Client: This site on a bacterial histidine kinase mixes greasy and charged side chains along exposed strands. How does a small binder cover the first without stranding the second?

Consultant: That is the problem facing this 69-residue minibinder. Every structure and binding outcome here is a model's prediction, not a measurement.

Client: The target is MSVRTHHIPNLWYIAILIIGWIMSLPADLYARKNDIRFDHISTRDGLSQSTIHCILQDRKGFMWFGTWYGLNRYDGYKFVVYQNLPENPRSLSHNSVLSLCEDQSGMLWVGTFGGGLNRLDRKTEQFTRYRHASDDPRSLSGDEILAIHEDRSGTIWIGTSRGLNRFDPEADAETSG

The starting binder is GITVKLSPEVKKLFSPEELEEIKEAAIEYVKDEYEEFKREGEKSKTILLIMKKPGLNPPKPLLVEVFFN

Computed backbone of the complex, before any changes:
Amino acid sequence: MSVRTHHIPNLWYIAILIIGWIMSLPADLYARKNDIRFDHISTRDGLSQSTIHCILQDRKGFMWFGTWYGLNRYDGYKFVVYQNLPENPRSLSHNSVLSLCEDQSGMLWVGTFGGGLNRLDRKTEQFTRYRHASDDPRSLSGDEILAIHEDRSGTIWIGTSRGLNRFDPEADAETSG
Amino acid sequence: GITVKLSPEVKKLFSPEELEEIKEAAIEYVKDEYEEFKREGEKSKTILLIMKKPGLNPPKPLLVEVFFN
Repeated sequence: MSVRTHHIPNLWYIAILIIGWIMSLPADLYARKNDIRFDHISTRDGLSQSTIHCILQDRKGFMWFGTWYGLNRYDGYKFVVYQNLPENPRSLSHNSVLSLCEDQSGMLWVGTFGGGLNRLDRKTEQFTRYRHASDDPRSLSGDEILAIHEDRSGTIWIGTSRGLNRFDPEADAETSG
Repeated sequence: GITVKLSPEVKKLFSPEELEEIKEAAIEYVKDEYEEFKREGEKSKTILLIMKKPGLNPPKPLLVEVFFN
């Protein structure tokens, strides 16, 4: 009868497995911490122009980018570009978009450099234009729309290069400029 | 310099410590573009990023703006 002691030395195998398992743990934790990814949005993806003047994320989840050459709507995958079409009076009034605002009713207001103010109907994708008229004191003070803000009461305030304007939807329905 | 602006959607989902990590990750992501920006002599540049993370499916895009000047 012989005594066998060789089966005990398997400790080397177990130690190798433990070391290998320990060496993998920091990488897994580090990978989870650094798993943030970025998608770069550029003109290669359909953005109309690279200089962004204004950004709005609307309540429906679309991103809106105002540029020197067009208004852009982005859904996370595709762009829709809105531009001035000279033969279409319901297109964007001017390509240089300076300001954006979503009002409480869900209408999108678009301020331009030199084309005045626009209101976009999202269902028809048509713009209603509002411009300065020197013979109409109820019209905008100027056609450079630098800022658009809705207050708590629902009044739209419009900052032009020539002054501050108040837009009243009920009065506008009667006298629209 | 490089300035990072996080959208309200990002700020709602992450702790202050996580927000700093996101800013650092964005800076690292754009560092090659920043070196090119400096060589080309532009006055300013805006980089638009959409942040993504495995297992996170937000209802709105997570915008991260990076500003070079």

How do they meet?

Consultant: The binder's second strand pairs with the target's backbone from R37 to I41. Its second helix covers target I36 and F38, and its third strand lies over target I55 and M63.

Client: What does E9Q/P61E do, in the binder's first helix and third strand?

Consultant: Predicted affinity falls. E9 rests on target Q57, while P61 bonds to Q57 through its backbone and touches target M63. The variant has no reliable pose, so neither change can be singled out.

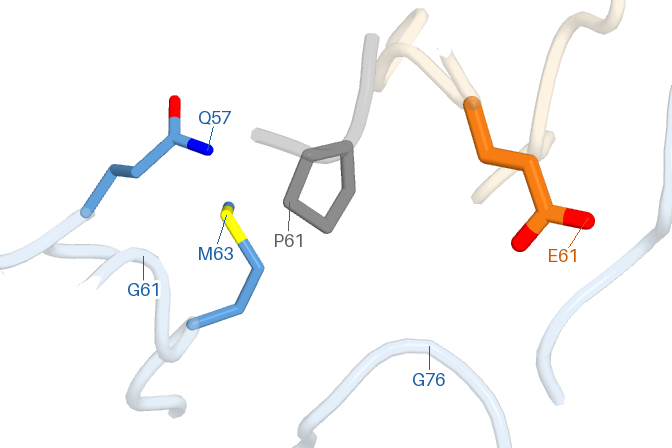
P61E overlaid on the earlier pose near target Q57 and M63, with the old side chain gray, the new orange and target residues blue. In every panel, a dashed line is a polar contact in that particular model; some don't hold up in repeat predictions, and the text doesn't count them.

Client: And I50L/P54S, in the second strand and following loop?

Consultant: The pair is predicted to be damaging. I50 lies against target I41 and Y74, and P54 against target D35. Afterwards the binder's placement is uncertain, leaving the cause open.

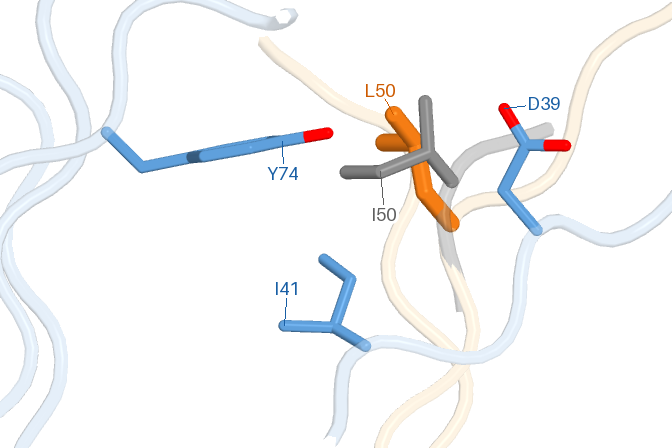
I50L beside target D39, I41 and Y74.

Client: What about E9D/L49Y?

Consultant: A predicted loss, again without a dependable pose. Tyrosine might crowd the second strand's L49 position against target F38 and H40, but the shortened acid could equally be responsible.

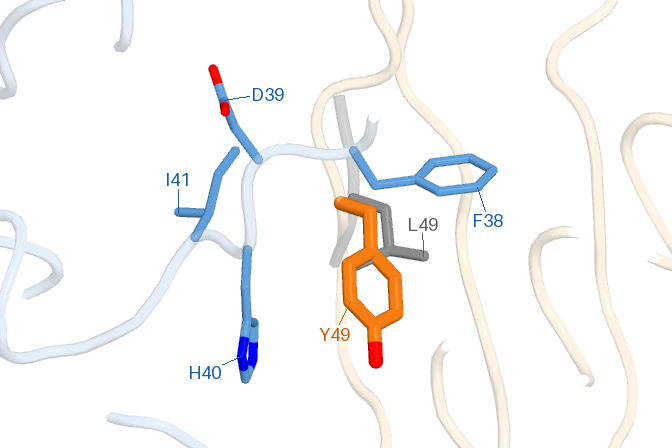
L49Y overlaid on the earlier pose near target F38 and H40.

Client: How does P54E fare?

Consultant: Predicted affinity rises, making this the baseline. Glutamate only grazes target D35, but binder K53 now leans on D35 and binder L48 on target I41. Since an acid beside an acid is hardly attractive, the benefit probably comes from neighbours settling differently.

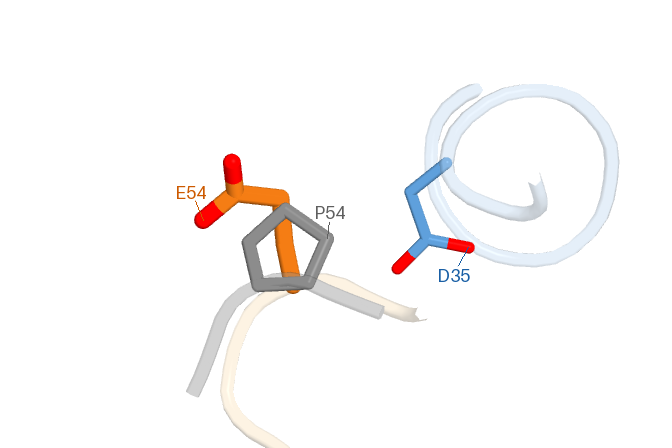
P54E beside target D35.

Client: What does L49V do?

Consultant: The modelled interface deteriorates. Leucine reaches target F38 and H40, valine only F38. Binder Y29 and E33 pick up H40, but binder L48 loses target I52 and F65. Valine seems too short here.

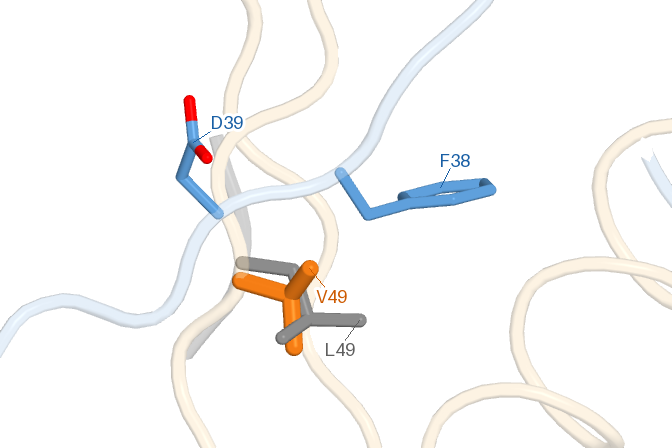
L49V near target F38 and D39, with the old binder overlaid on the new pose.

Client: And E18Q, in the second helix?

Consultant: It is predicted to be damaging. Neither side chain holds a lasting target contact, and binder E33 gains a hydrogen bond to target H40, so the contacts offer no explanation.

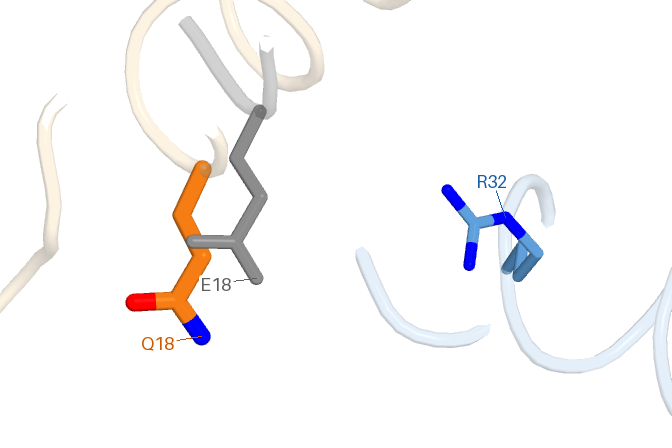
E18Q with target R32.

Client: What about E9D alone?

Consultant: Predicted affinity falls. E9 only brushes target Q57, yet aspartate leaves no trustworthy pose. It suits helices less well than glutamate, so the damage may lie within the binder.

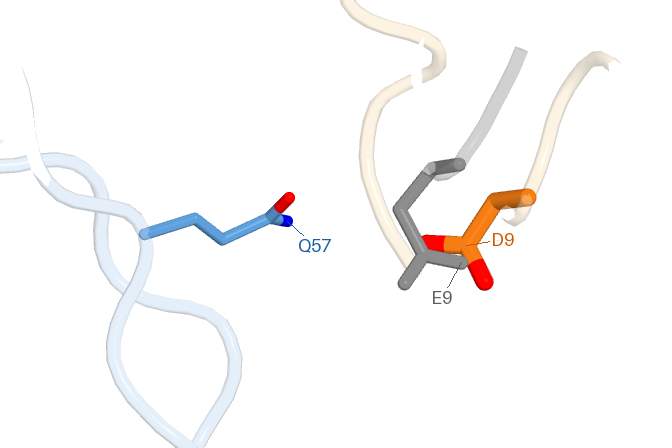
E9D near target Q57.

Client: How about I47H, in the second strand?

Consultant: A predicted loss. Histidine keeps isoleucine's contact with target H40 and adds a hydrogen bond, but binder K53 leaves target D35 and binder E54 sits near that like charge. The new bond apparently does not compensate.

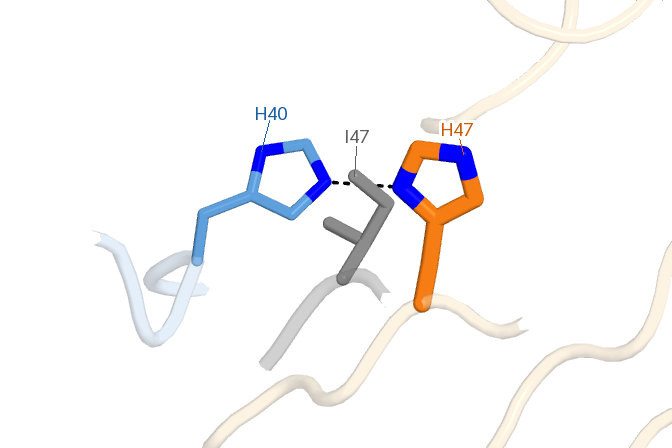
I47H beside target H40.

Client: And A26N, in the second helix?

Consultant: Predicted affinity falls sharply, and no convincing pose remains. Alanine sits against target F38, where a larger, polar side chain probably finds neither room nor a bonding partner.

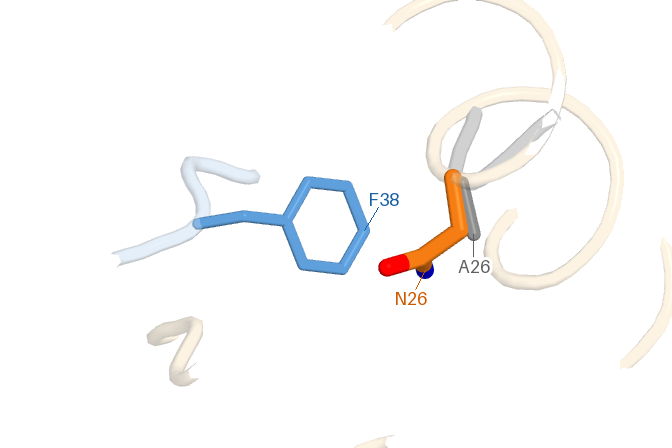
A26N overlaid on the earlier pose at target F38.

Client: What happens with P61Q?

Consultant: The modelled interface deteriorates. Glutamine keeps the backbone bond to target Q57, bonds to target G61's backbone and reaches target Y74, but gives up proline's contact with target M63 and G76. The binder shifts, and its L48 loses target I41 and F65. Compact, nonpolar proline seems to seat it better.

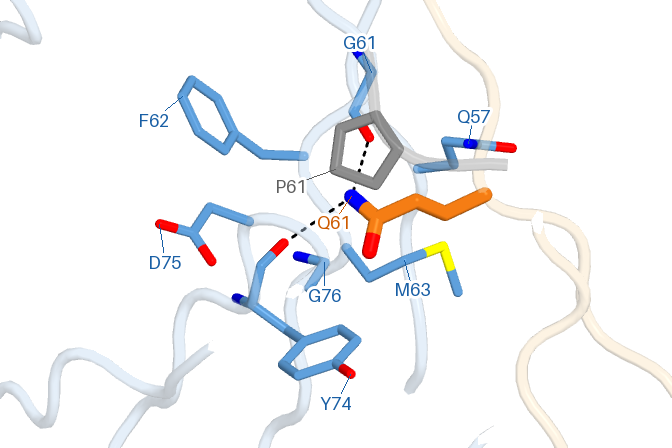
P61Q among target Q57, G61, M63 and Y74.

Client: And L48V/K52E, both in the second strand?

Consultant: A large predicted loss, with the pose unresolved. L48 covers target I41, I52 and F65, while K52 forms a salt bridge with target D39. Shortening one could leave a gap and reversing the other's charge could repel D39, but their effects are inseparable.

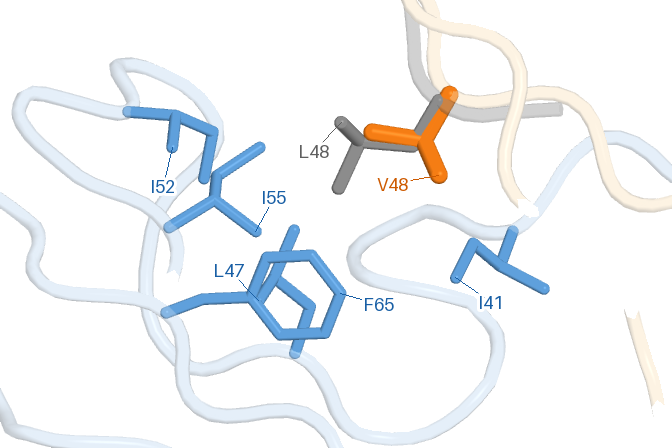
L48V overlaid on the earlier pose near target I41, I52 and F65.

Client: What about P58K/K60H, in the loop and third strand?

Consultant: The modelled interface improves, and this becomes the baseline. K58 skims target Q57 and D58, where proline had no steady contact. H60 trades lysine's contact with target G61 for a hydrogen bond to Q57. The pose shifts, bringing binder I50 onto target M63 and binder K53 onto target I36. Either change could be responsible.

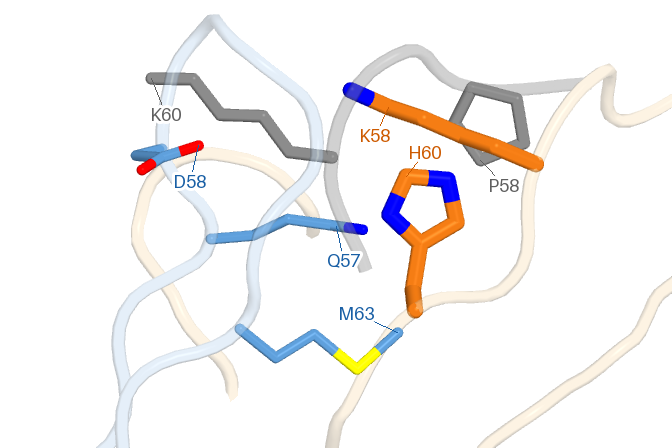
P58K/K60H near target Q57, D58 and M63, with the old binder overlaid on the new pose.

Client: And T46H, in the second strand?

Consultant: It is predicted to be tolerated, with no real gain, so threonine stays. Threonine bonds to the backbone of target S50 and I52. Histidine keeps the I52 bond and rests against target T51 and I52, apparently an even trade.

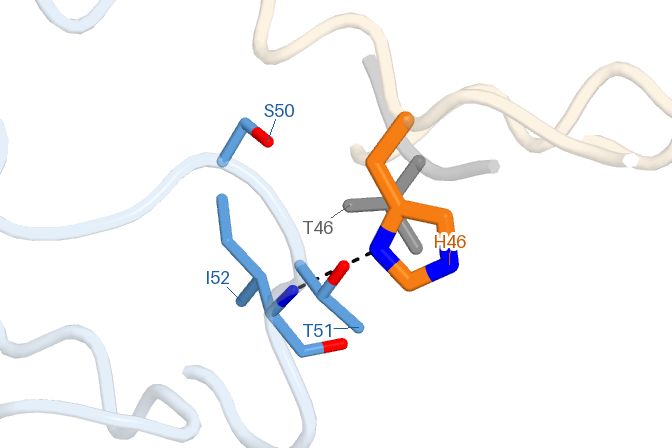
T46H beside target S50, T51 and I52.

Client: What does L63A do in the third strand?

Consultant: Predicted affinity falls. Leucine spans target I52 and I55, whereas alanine reaches only I55, and binder L48 also loses I52. This greasy patch probably needs the bulk.

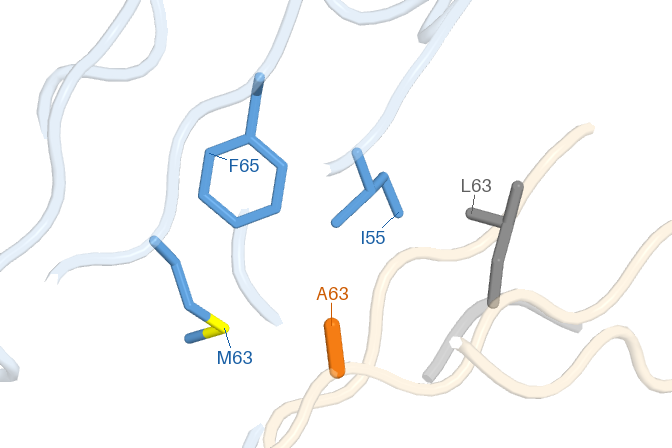
L63A near target I55, M63 and F65, with the old binder overlaid on the new pose.

Client: How does I50L do alone?

Consultant: It is predicted to be damaging. Leucine keeps the backbone pairing with target D39, still touches target I41 and M63, and adds Y74. However, binder Y29 loses its bond to target F38's backbone. Isoleucine's branching may suit the strand better.

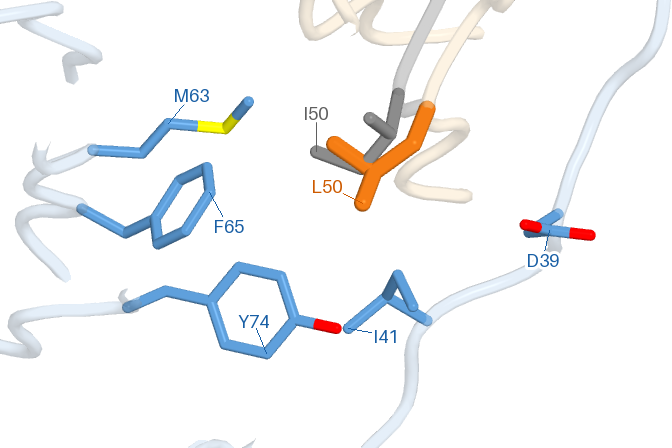
I50L among target D39, I41, M63, F65 and Y74.

Client: And K52Y?

Consultant: A predicted gain, carried into the baseline. The salt bridge to target D39 becomes a hydrogen bond, the ring lies against target R37 and D39, and backbone pairing with R37 persists. Neutral tyrosine plausibly suits these opposite charges because it repels neither.

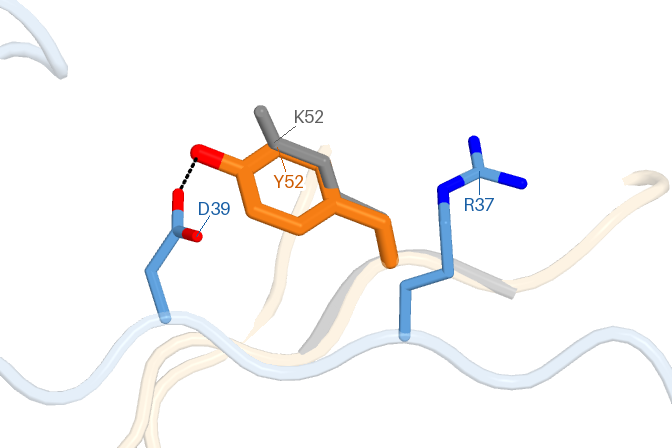
K52Y beside target R37 and D39.

Client: What about E9Q alone?

Consultant: It is predicted to be advantageous and joins the baseline. Glutamine loses even the faint touch on target Q57, so the effect looks indirect. Binder A25 gains target I36 and binder Y29 engages target H40, while binder T46 and I47 lose contacts. This casts suspicion on P61E in the earlier pair, though the baseline has since changed.

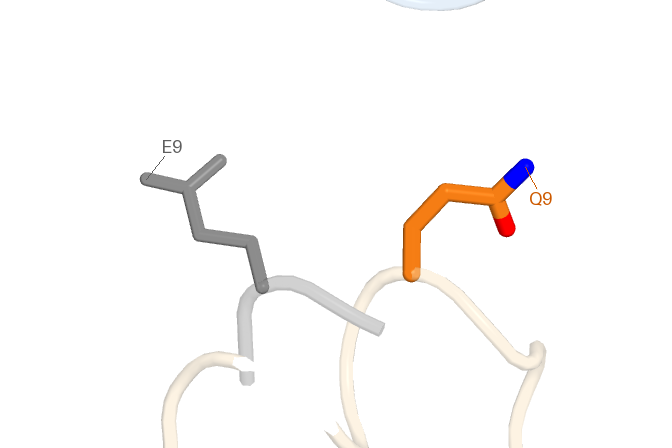
E9Q with the old binder overlaid on the new pose and no target residue close enough to draw.

Client: And E21L, in the second helix?

Consultant: The modelled interface deteriorates. Glutamate lies against target I36, which leucine scarcely reaches. Binder E17 gains a salt bridge with target R32, but binder E36 loses its bond to target H40. Added greasiness seems of little use without a fit.

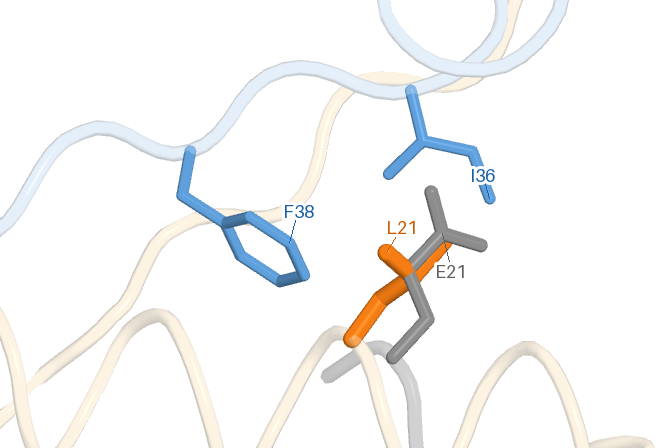
E21L near target I36 and F38, with the old binder overlaid on the new pose.

Client: Which design comes out best?

Consultant: E9Q/K52Y/P54E/P58K/K60H, with a confidently modelled interface and a large predicted gain over the start. Its sequence is GITVKLSPQVKKLFSPEELEEIKEAAIEYVKDEYEEFKREGEKSKTILLIMYKEGLNKPHPLLVEVFFN

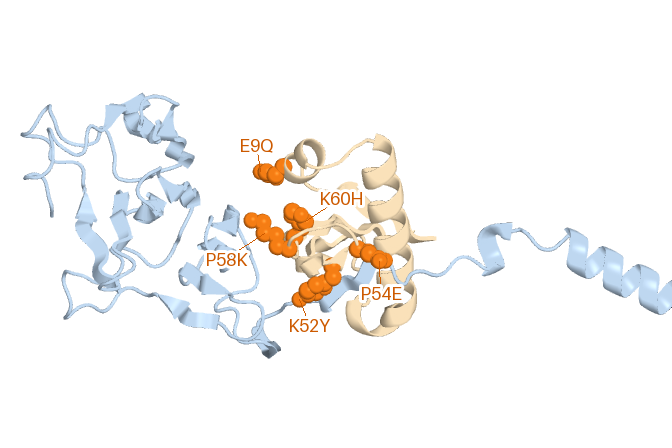
The final complex, target pale blue and binder pale orange, with changed side chains as orange spheres.

Client: What does this target want from a binder?

Consultant: The predictions favor a strand whose positions 48, 50 and 52 pair with the backbone of target I41, D39 and R37. They favor leucine at 48 against target I41 and F65, leucine at 49 against target F38 and H40, isoleucine at 50, and tyrosine at 52 across the charged pair. Around that strand, they favor small A26 against target F38, compact P61 against target M63, and full-sized L63 over target I52 and I55. Glutamine at 9 and glutamate at 54 appear to help indirectly, while K58 and H60 are supported only together.

They argue against shortening the leucines, crowding F38 with a polar group, putting aspartate at 9, or adding a hydrogen bond at the expense of nonpolar packing.